# A nanobody against tryptophan synthase subunit alpha

Our target is tryptophan synthase subunit alpha from Providencia.

Target sequence: MKITYRHEENQDIIELAYTILEKDNLRYALESVTRKADVEIKTYGFIFKRTIIIGQPDQIQIAGKALARRYSH

Starting nanobody: QWQLVESGGGLVQAGGSLRLSCTASGFTIIGFSFGWYRQTAGNEREWVALITRYGDTNYADSVKGRFTISRDNAKNTVYLQMNSLKPEDTAVYYCTARRQSGFTDGPAYWGQGTPVTVSS

Modelled complex:
Amino acid sequence: MKITYRHEENQDIIELAYTILEKDNLRYALESVTRKADVEIKTYGFIFKRTIIIGQPDQIQIAGKALARRYSH
Amino acid sequence: QWQLVESGGGLVQAGGSLRLSCTASGFTIIGFSFGWYRQTAGNEREWVALITRYGDTNYADSVKGRFTISRDNAKNTVYLQMNSLKPEDTAVYYCTARRQSGFTDGPAYWGQGTPVTVSS
Repeated sequence: MKITYRHEENQDIIELAYTILEKDNLRYALESVTRKADVEIKTYGFIFKRTIIIGQPDQIQIAGKALARRYSH
Repeated sequence: QWQLVESGGGLVQAGGSLRLSCTASGFTIIGFSFGWYRQTAGNEREWVALITRYGDTNYADSVKGRFTISRDNAKNTVYLQMNSLKPEDTAVYYCTARRQSGFTDGPAYWGQGTPVTVSS
């Protein structure tokens, strides 16, 4: 899974690039994000998936911490 | 057609309390998360609180222990109880709603805001 961060005008973005084999593990991480942060989530693709998480900088920071806790170490 | 209407704002002395309400019309709040944001003139909107479709809550550090977000799905309404108010809480408070579905969480819908003034 590849994670990238971007800054746009008045919003920040986390992009996750992954395969369908990783979908169920990512589902738990995204649930942790949505329980803690007010973000928009868009998911594209079938076998090769992209998930884009969009929000204000402080919400994206909360989202990033939730993802790191789930996937780090 | 779809509307979020905030109410309960006003003028209050420091140390006082207010309860803000956000009532949805045109849709049921079941399946939605709600947020409160606030904005002062010349500044970006500041996140205050979140309540998920399942009732999980989260707060900005500046309001933890003083503010409580809650929801009443039967009344189609979300509340922000604001206690121990400080002059720095003076802002226009906005209610937001977002459909939650996991891998796809929608765009935010915004209310028009309710002003809160806390005098010292």

Nothing here is measured at the bench; every structure and every effect on binding is a computed prediction.

## The target's helix, loop and strand

We begin with N to R at position 58 in the binder's CDR2, numbering each chain sequentially. N58 hydrogen-bonds to the backbone of target K36. The variant scores below the starting design, which remains our reference, the best design so far. The arginine rests against K36 without that bond, and binder W47 loses target I62. Although CDR3 gains hydrogen bonds, placing two positive charges together probably costs more.

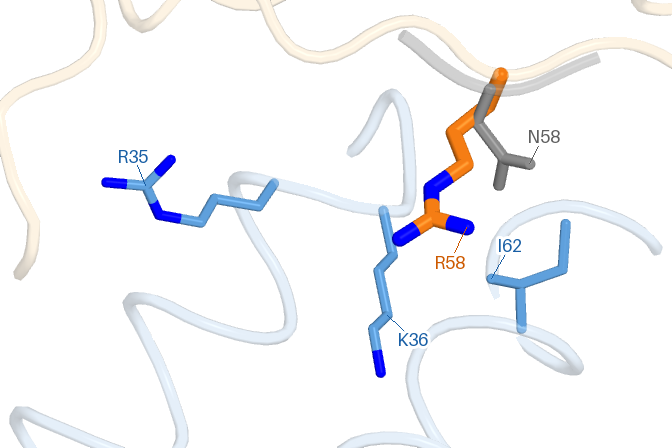
N to R at position 58 near target R35 and K36, with the old side chain gray, the new one orange and target residues blue. Each close-up shows one of several predicted models, with close polar atoms joined by dashes; some don't hold up in repeat predictions, and the text doesn't count them.

Next comes F to I at position 103, in CDR3. The phenylalanine lies against target K23, R27, L30 and T43, and its backbone bonds to T43. This scores above the reference and is carried forward. Isoleucine keeps only R27 and L30, while binder R98 gains packing against target D38. A compact hydrophobic group may suit this helix face, though the contacts do not clearly explain the gain.

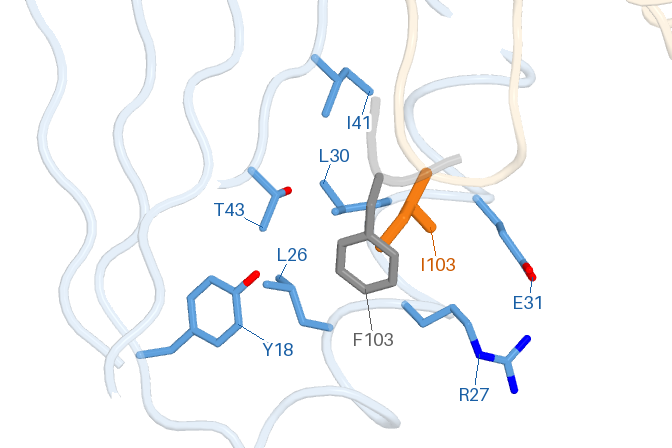
F to I at position 103, with target R27, L30 and T43.

The third trial combines I to E at position 103, T to D at 104 and G to N at 106. I103 covers target R27 and L30, while T104 and G106 only graze target I41 and E40, respectively. The combination scores far below the reference. E103 leaves the helix, D104 meets target K42 and the T43 backbone, and packing on target R35 and D38 thins. Losing the hydrophobic contact is a plausible cause, but no substitution is tested alone.

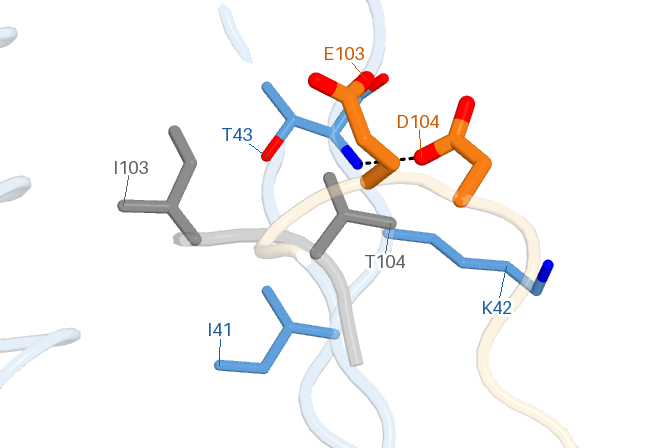
I to E at position 103 and T to D at 104 near target I41, K42 and T43, with the old binder laid onto the new pose.

## Around target T34 and R35

Now consider D to G at position 56, where the binder's aspartate leans on target R35 and forms a salt bridge with it. The result falls far below the reference. The binder can no longer be placed reliably on the target. Glycine removes both charge and packing and may loosen CDR2, any of which could matter.

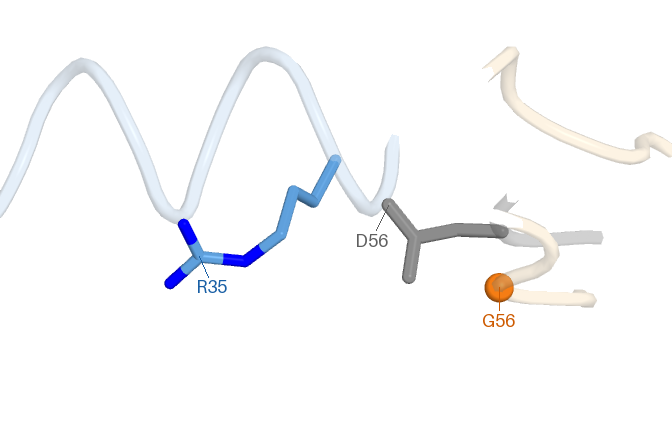
D to G at position 56, with target R35.

We then take D to E at position 56, Q to M at 100 and I to E at 103. In the reference, D56 pairs with target R35, Q100 hydrogen-bonds to target T34, and I103 sits on target R27 and L30. Together they score far below it, and the complex has no dependable geometry. Keeping a negative charge at 56 is evidently not enough in this company, though we cannot divide the blame.

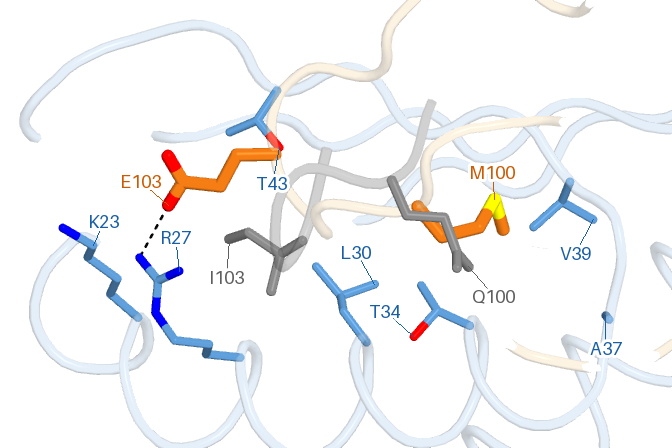
I to E at position 103 and Q to M at 100, with target R27, L30 and T34.

What about T to S at position 52, where the threonine touches target R35? It scores about level with the reference, so threonine stays. Serine still reaches R35, while binder R98 loses its packing on target D38. The methyl group appears dispensable here.

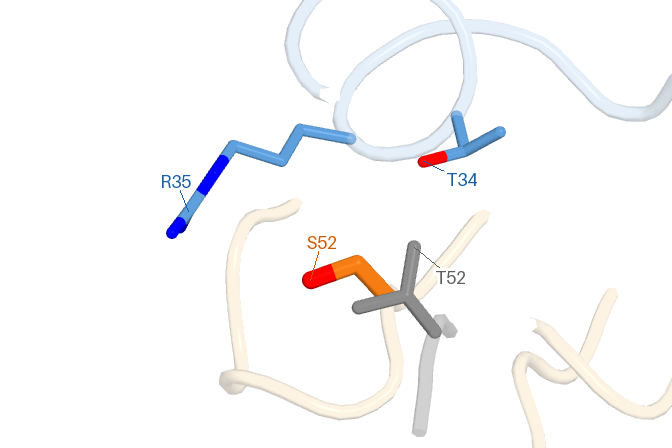
T to S at position 52, beside target T34 and R35.

The seventh trial brings D to R at position 56, Q to L at 100 and G to L at 102. D56 bridges to target R35, Q100 bonds to target T34, and G102 just brushes T34. This variant lands far below the reference, with no trustworthy placement. Arginine might repel R35, and leucine cannot make glutamine's side-chain hydrogen bonds, but their effects are not separated.

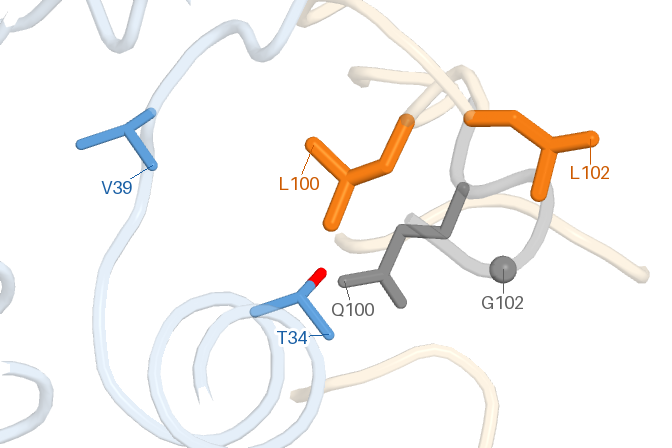
Q to L at position 100 and G to L at 102 near target T34 and V39, with the variant laid onto the earlier pose.

## Target D38 and the neighbouring strand

We turn to R to Q at position 98. This CDR3 arginine lies along target D38, V39 and E40, forming a salt bridge to D38 and a hydrogen bond to the V39 backbone. Glutamine scores far below the reference, and no convincing complex emerges. A shorter, neutral side chain presumably cannot answer this acidic patch.

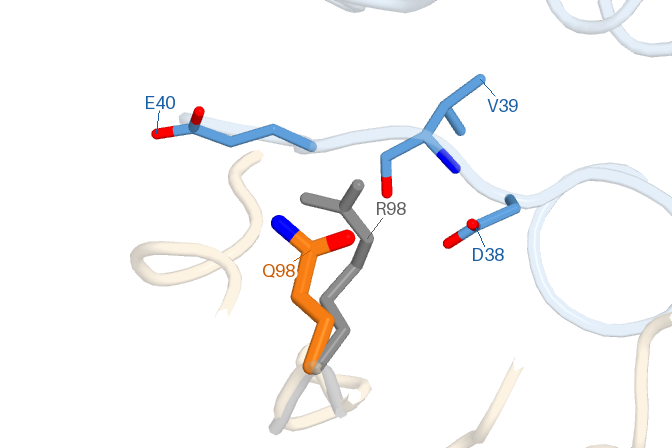
R to Q at position 98, laid onto the earlier pose beside target D38, V39 and E40.

Next we combine I to F at position 103, D to T at 105 and G to N at 106. I103 touches target R27 and L30, and G106 skims target E40. D105 bonds to target T34, and both packs and pairs backbones with target I41. The set scores above the reference, and all three substitutions carry forward.

F103 covers the same helix residues, and N106 hardly reaches E40. T105 keeps the backbone pairing and adds hydrogen bonds to the backbone of target V39 and I41. Binder Y54 loses target R35, and binder Q100 loses its bond to the T34 backbone. A neutral hydroxyl along the strand may be what helps, but this trial alone cannot establish that.

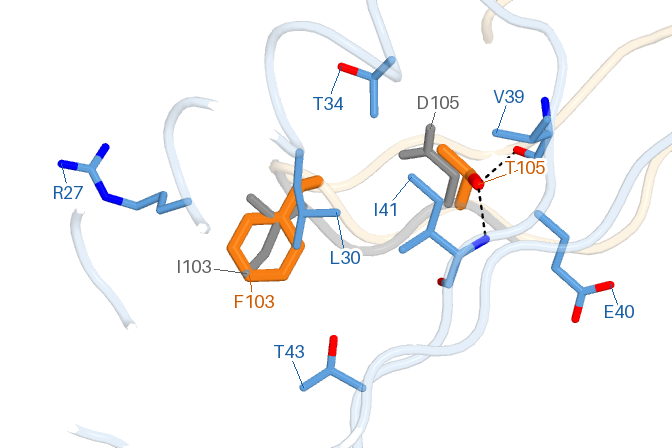
I to F at position 103 and D to T at 105, with target R27, L30, V39 and I41.

The tenth trial joins L to F at position 50, R to L at 98 and G to N at 102. L50 rests on the target loop from K36 to D38, R98 bridges to D38, and G102 has only a glancing contact with target T34. The design comes in far below the reference, its position on the target uncertain. Losing the arginine could suffice, as the glutamine variant suggests, though a ring at 50 might also crowd the loop.

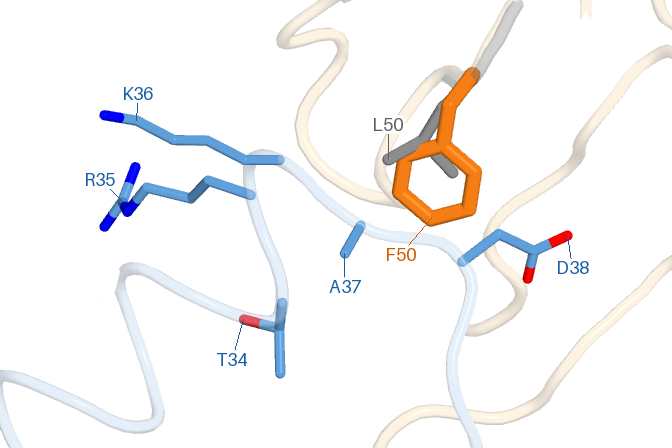
L to F at position 50, laid onto the earlier pose beside target K36, A37 and D38.

Now take T to N at position 105, where threonine bonds to the backbone of target V39 and I41. Asparagine scores below the reference. It keeps the V39 bond and the backbone pairing, and lies against target E40 and I41, but gives up the additional bond to I41. Binder Y54 and Q100 regain their lost contacts, while binder R98 packs less on target D38. Threonine's short hydroxyl probably fits this strand edge better.

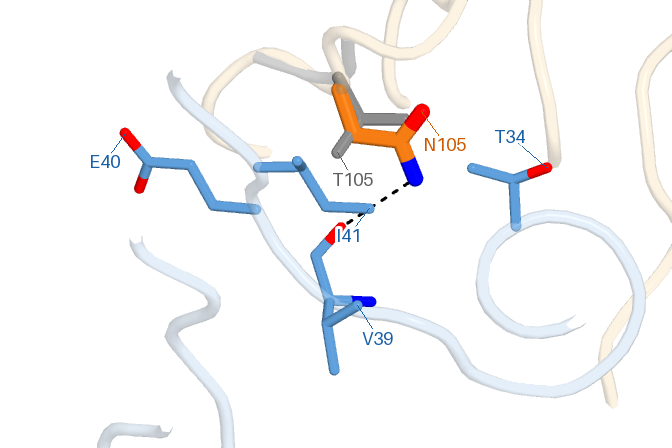
T to N at position 105, with target V39, E40 and I41.

## The CDR2 and CDR3 contacts

Here is T to S at position 52 again, with threonine still against target R35 but CDR3 now different. It scores above the reference and takes its place. Serine keeps the R35 contact, binder Y54 rejoins it there, and binder Q100 settles against target T34. Dropping the methyl may let neighbours fit more closely. Since the same substitution makes no real difference earlier, its value seems to depend on the surrounding sequence.

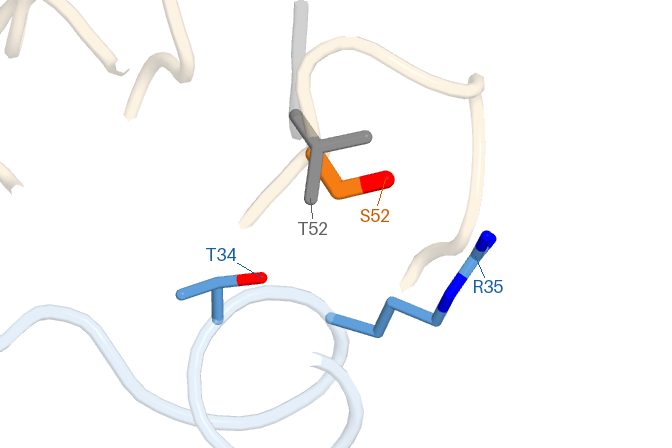
T to S at position 52, with target T34 and R35.

We move to T to N at position 96, T to W at 104 and P to N at 107. T96 grazes target D38, T104 grazes target I41, and P107 rests on target E40. These score far below the reference. N96 bonds to D38, and W104 reaches target R27, L30 and T43, but N107 has no lasting contact and binder Q100 loses its bond to target T34. Tryptophan may compete with binder F103 for the helix, or losing proline may loosen CDR3; the contacts leave the cause open.

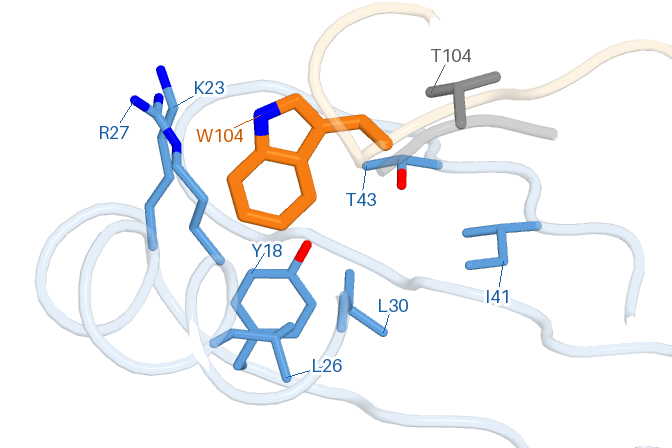
T to W at position 104, with target R27, L30 and T43.

The next substitution is R to T at position 98, whose arginine spans target D38 to E40 and pairs with the D38 charge. Threonine puts the design far below the reference, without a reliable bound arrangement. As with glutamine and leucine, the likely problem is the loss of both reach and positive charge.

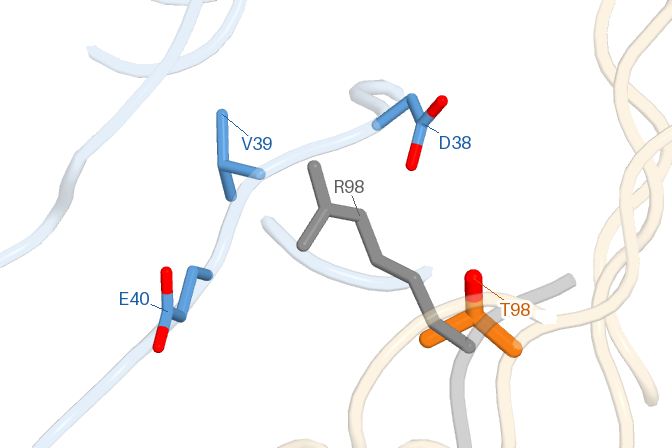
R to T at position 98, with target D38, V39 and E40.

Consider D to N at position 56, the salt-bridge partner of target R35. The amide scores below the reference. It still lies against R35, but the salt bridge is gone, as is binder Y54's contact there. Because the two side chains are so alike in shape, we can infer that the charge itself contributes.

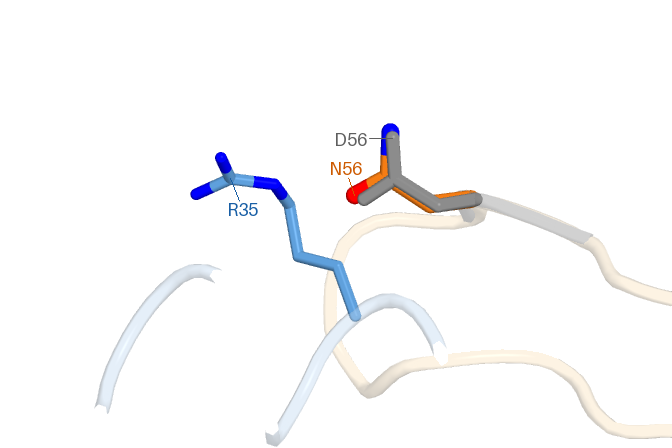
D to N at position 56, beside target R35.

Then comes T to D at position 105, where threonine hydrogen-bonds to the backbone of target V39 and I41. This scores below the reference. Aspartate keeps the backbone pairing and touches target K42, but loses the hydroxyl's bonds and sits near negatively charged target E40. Binder P107 leaves E40, although binder F103 gains target K23 and L26. Repulsion and lost hydrogen bonds are the likely reasons, which supports a role for T105 in the earlier combined gain.

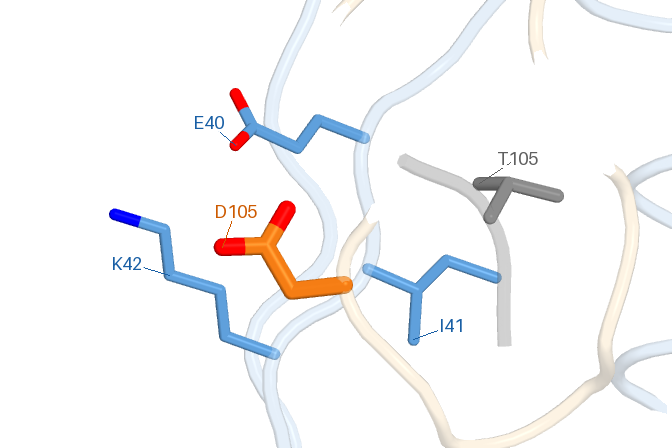
T to D at position 105 near target E40, I41 and K42, with the old binder laid onto the new pose.

## The whole interface

The best design is the reference from the twelfth trial. It scores far above the start, and its interface is confidently predicted. It carries T to S at position 52, D to T at 105 and G to N at 106, the last never tested alone.

Its sequence: QWQLVESGGGLVQAGGSLRLSCTASGFTIIGFSFGWYRQTAGNEREWVALISRYGDTNYADSVKGRFTISRDNAKNTVYLQMNSLKPEDTAVYYCTARRQSGFTTNPAYWGQGTPVTVSS

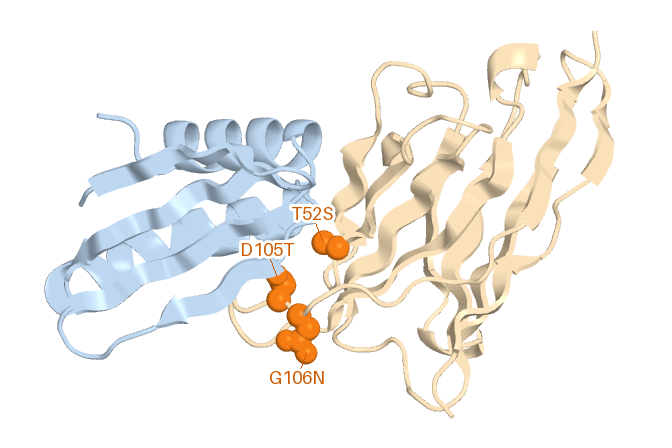
The final complex, with the target pale blue, the binder pale orange and side chains that differ from the start as orange spheres.

So what does this target want? The predictions favor two complementary charges on the binder: arginine at 98 for target D38, and aspartate at 56 for target R35. At 105 they favor a small, neutral hydroxyl that bonds to the backbone of target V39 and I41. Position 103 suits a hydrophobic group, F or I, against target R27 and L30, and at 52 serine matches or beats threonine.

Around these, the best design keeps binder Y37, L50 and N58 on the target's K36 to D38 stretch, W47 on target Q59 and I62, Y54 on target R35, Q100 on target T34 and P107 on target E40. Most of these are never varied singly.

The predictions argue against removing either salt bridge, or placing a positive charge beside target K36 or a negative one beside target E40. Glutamate at binder position 103 also fares poorly, though we see it only in combinations.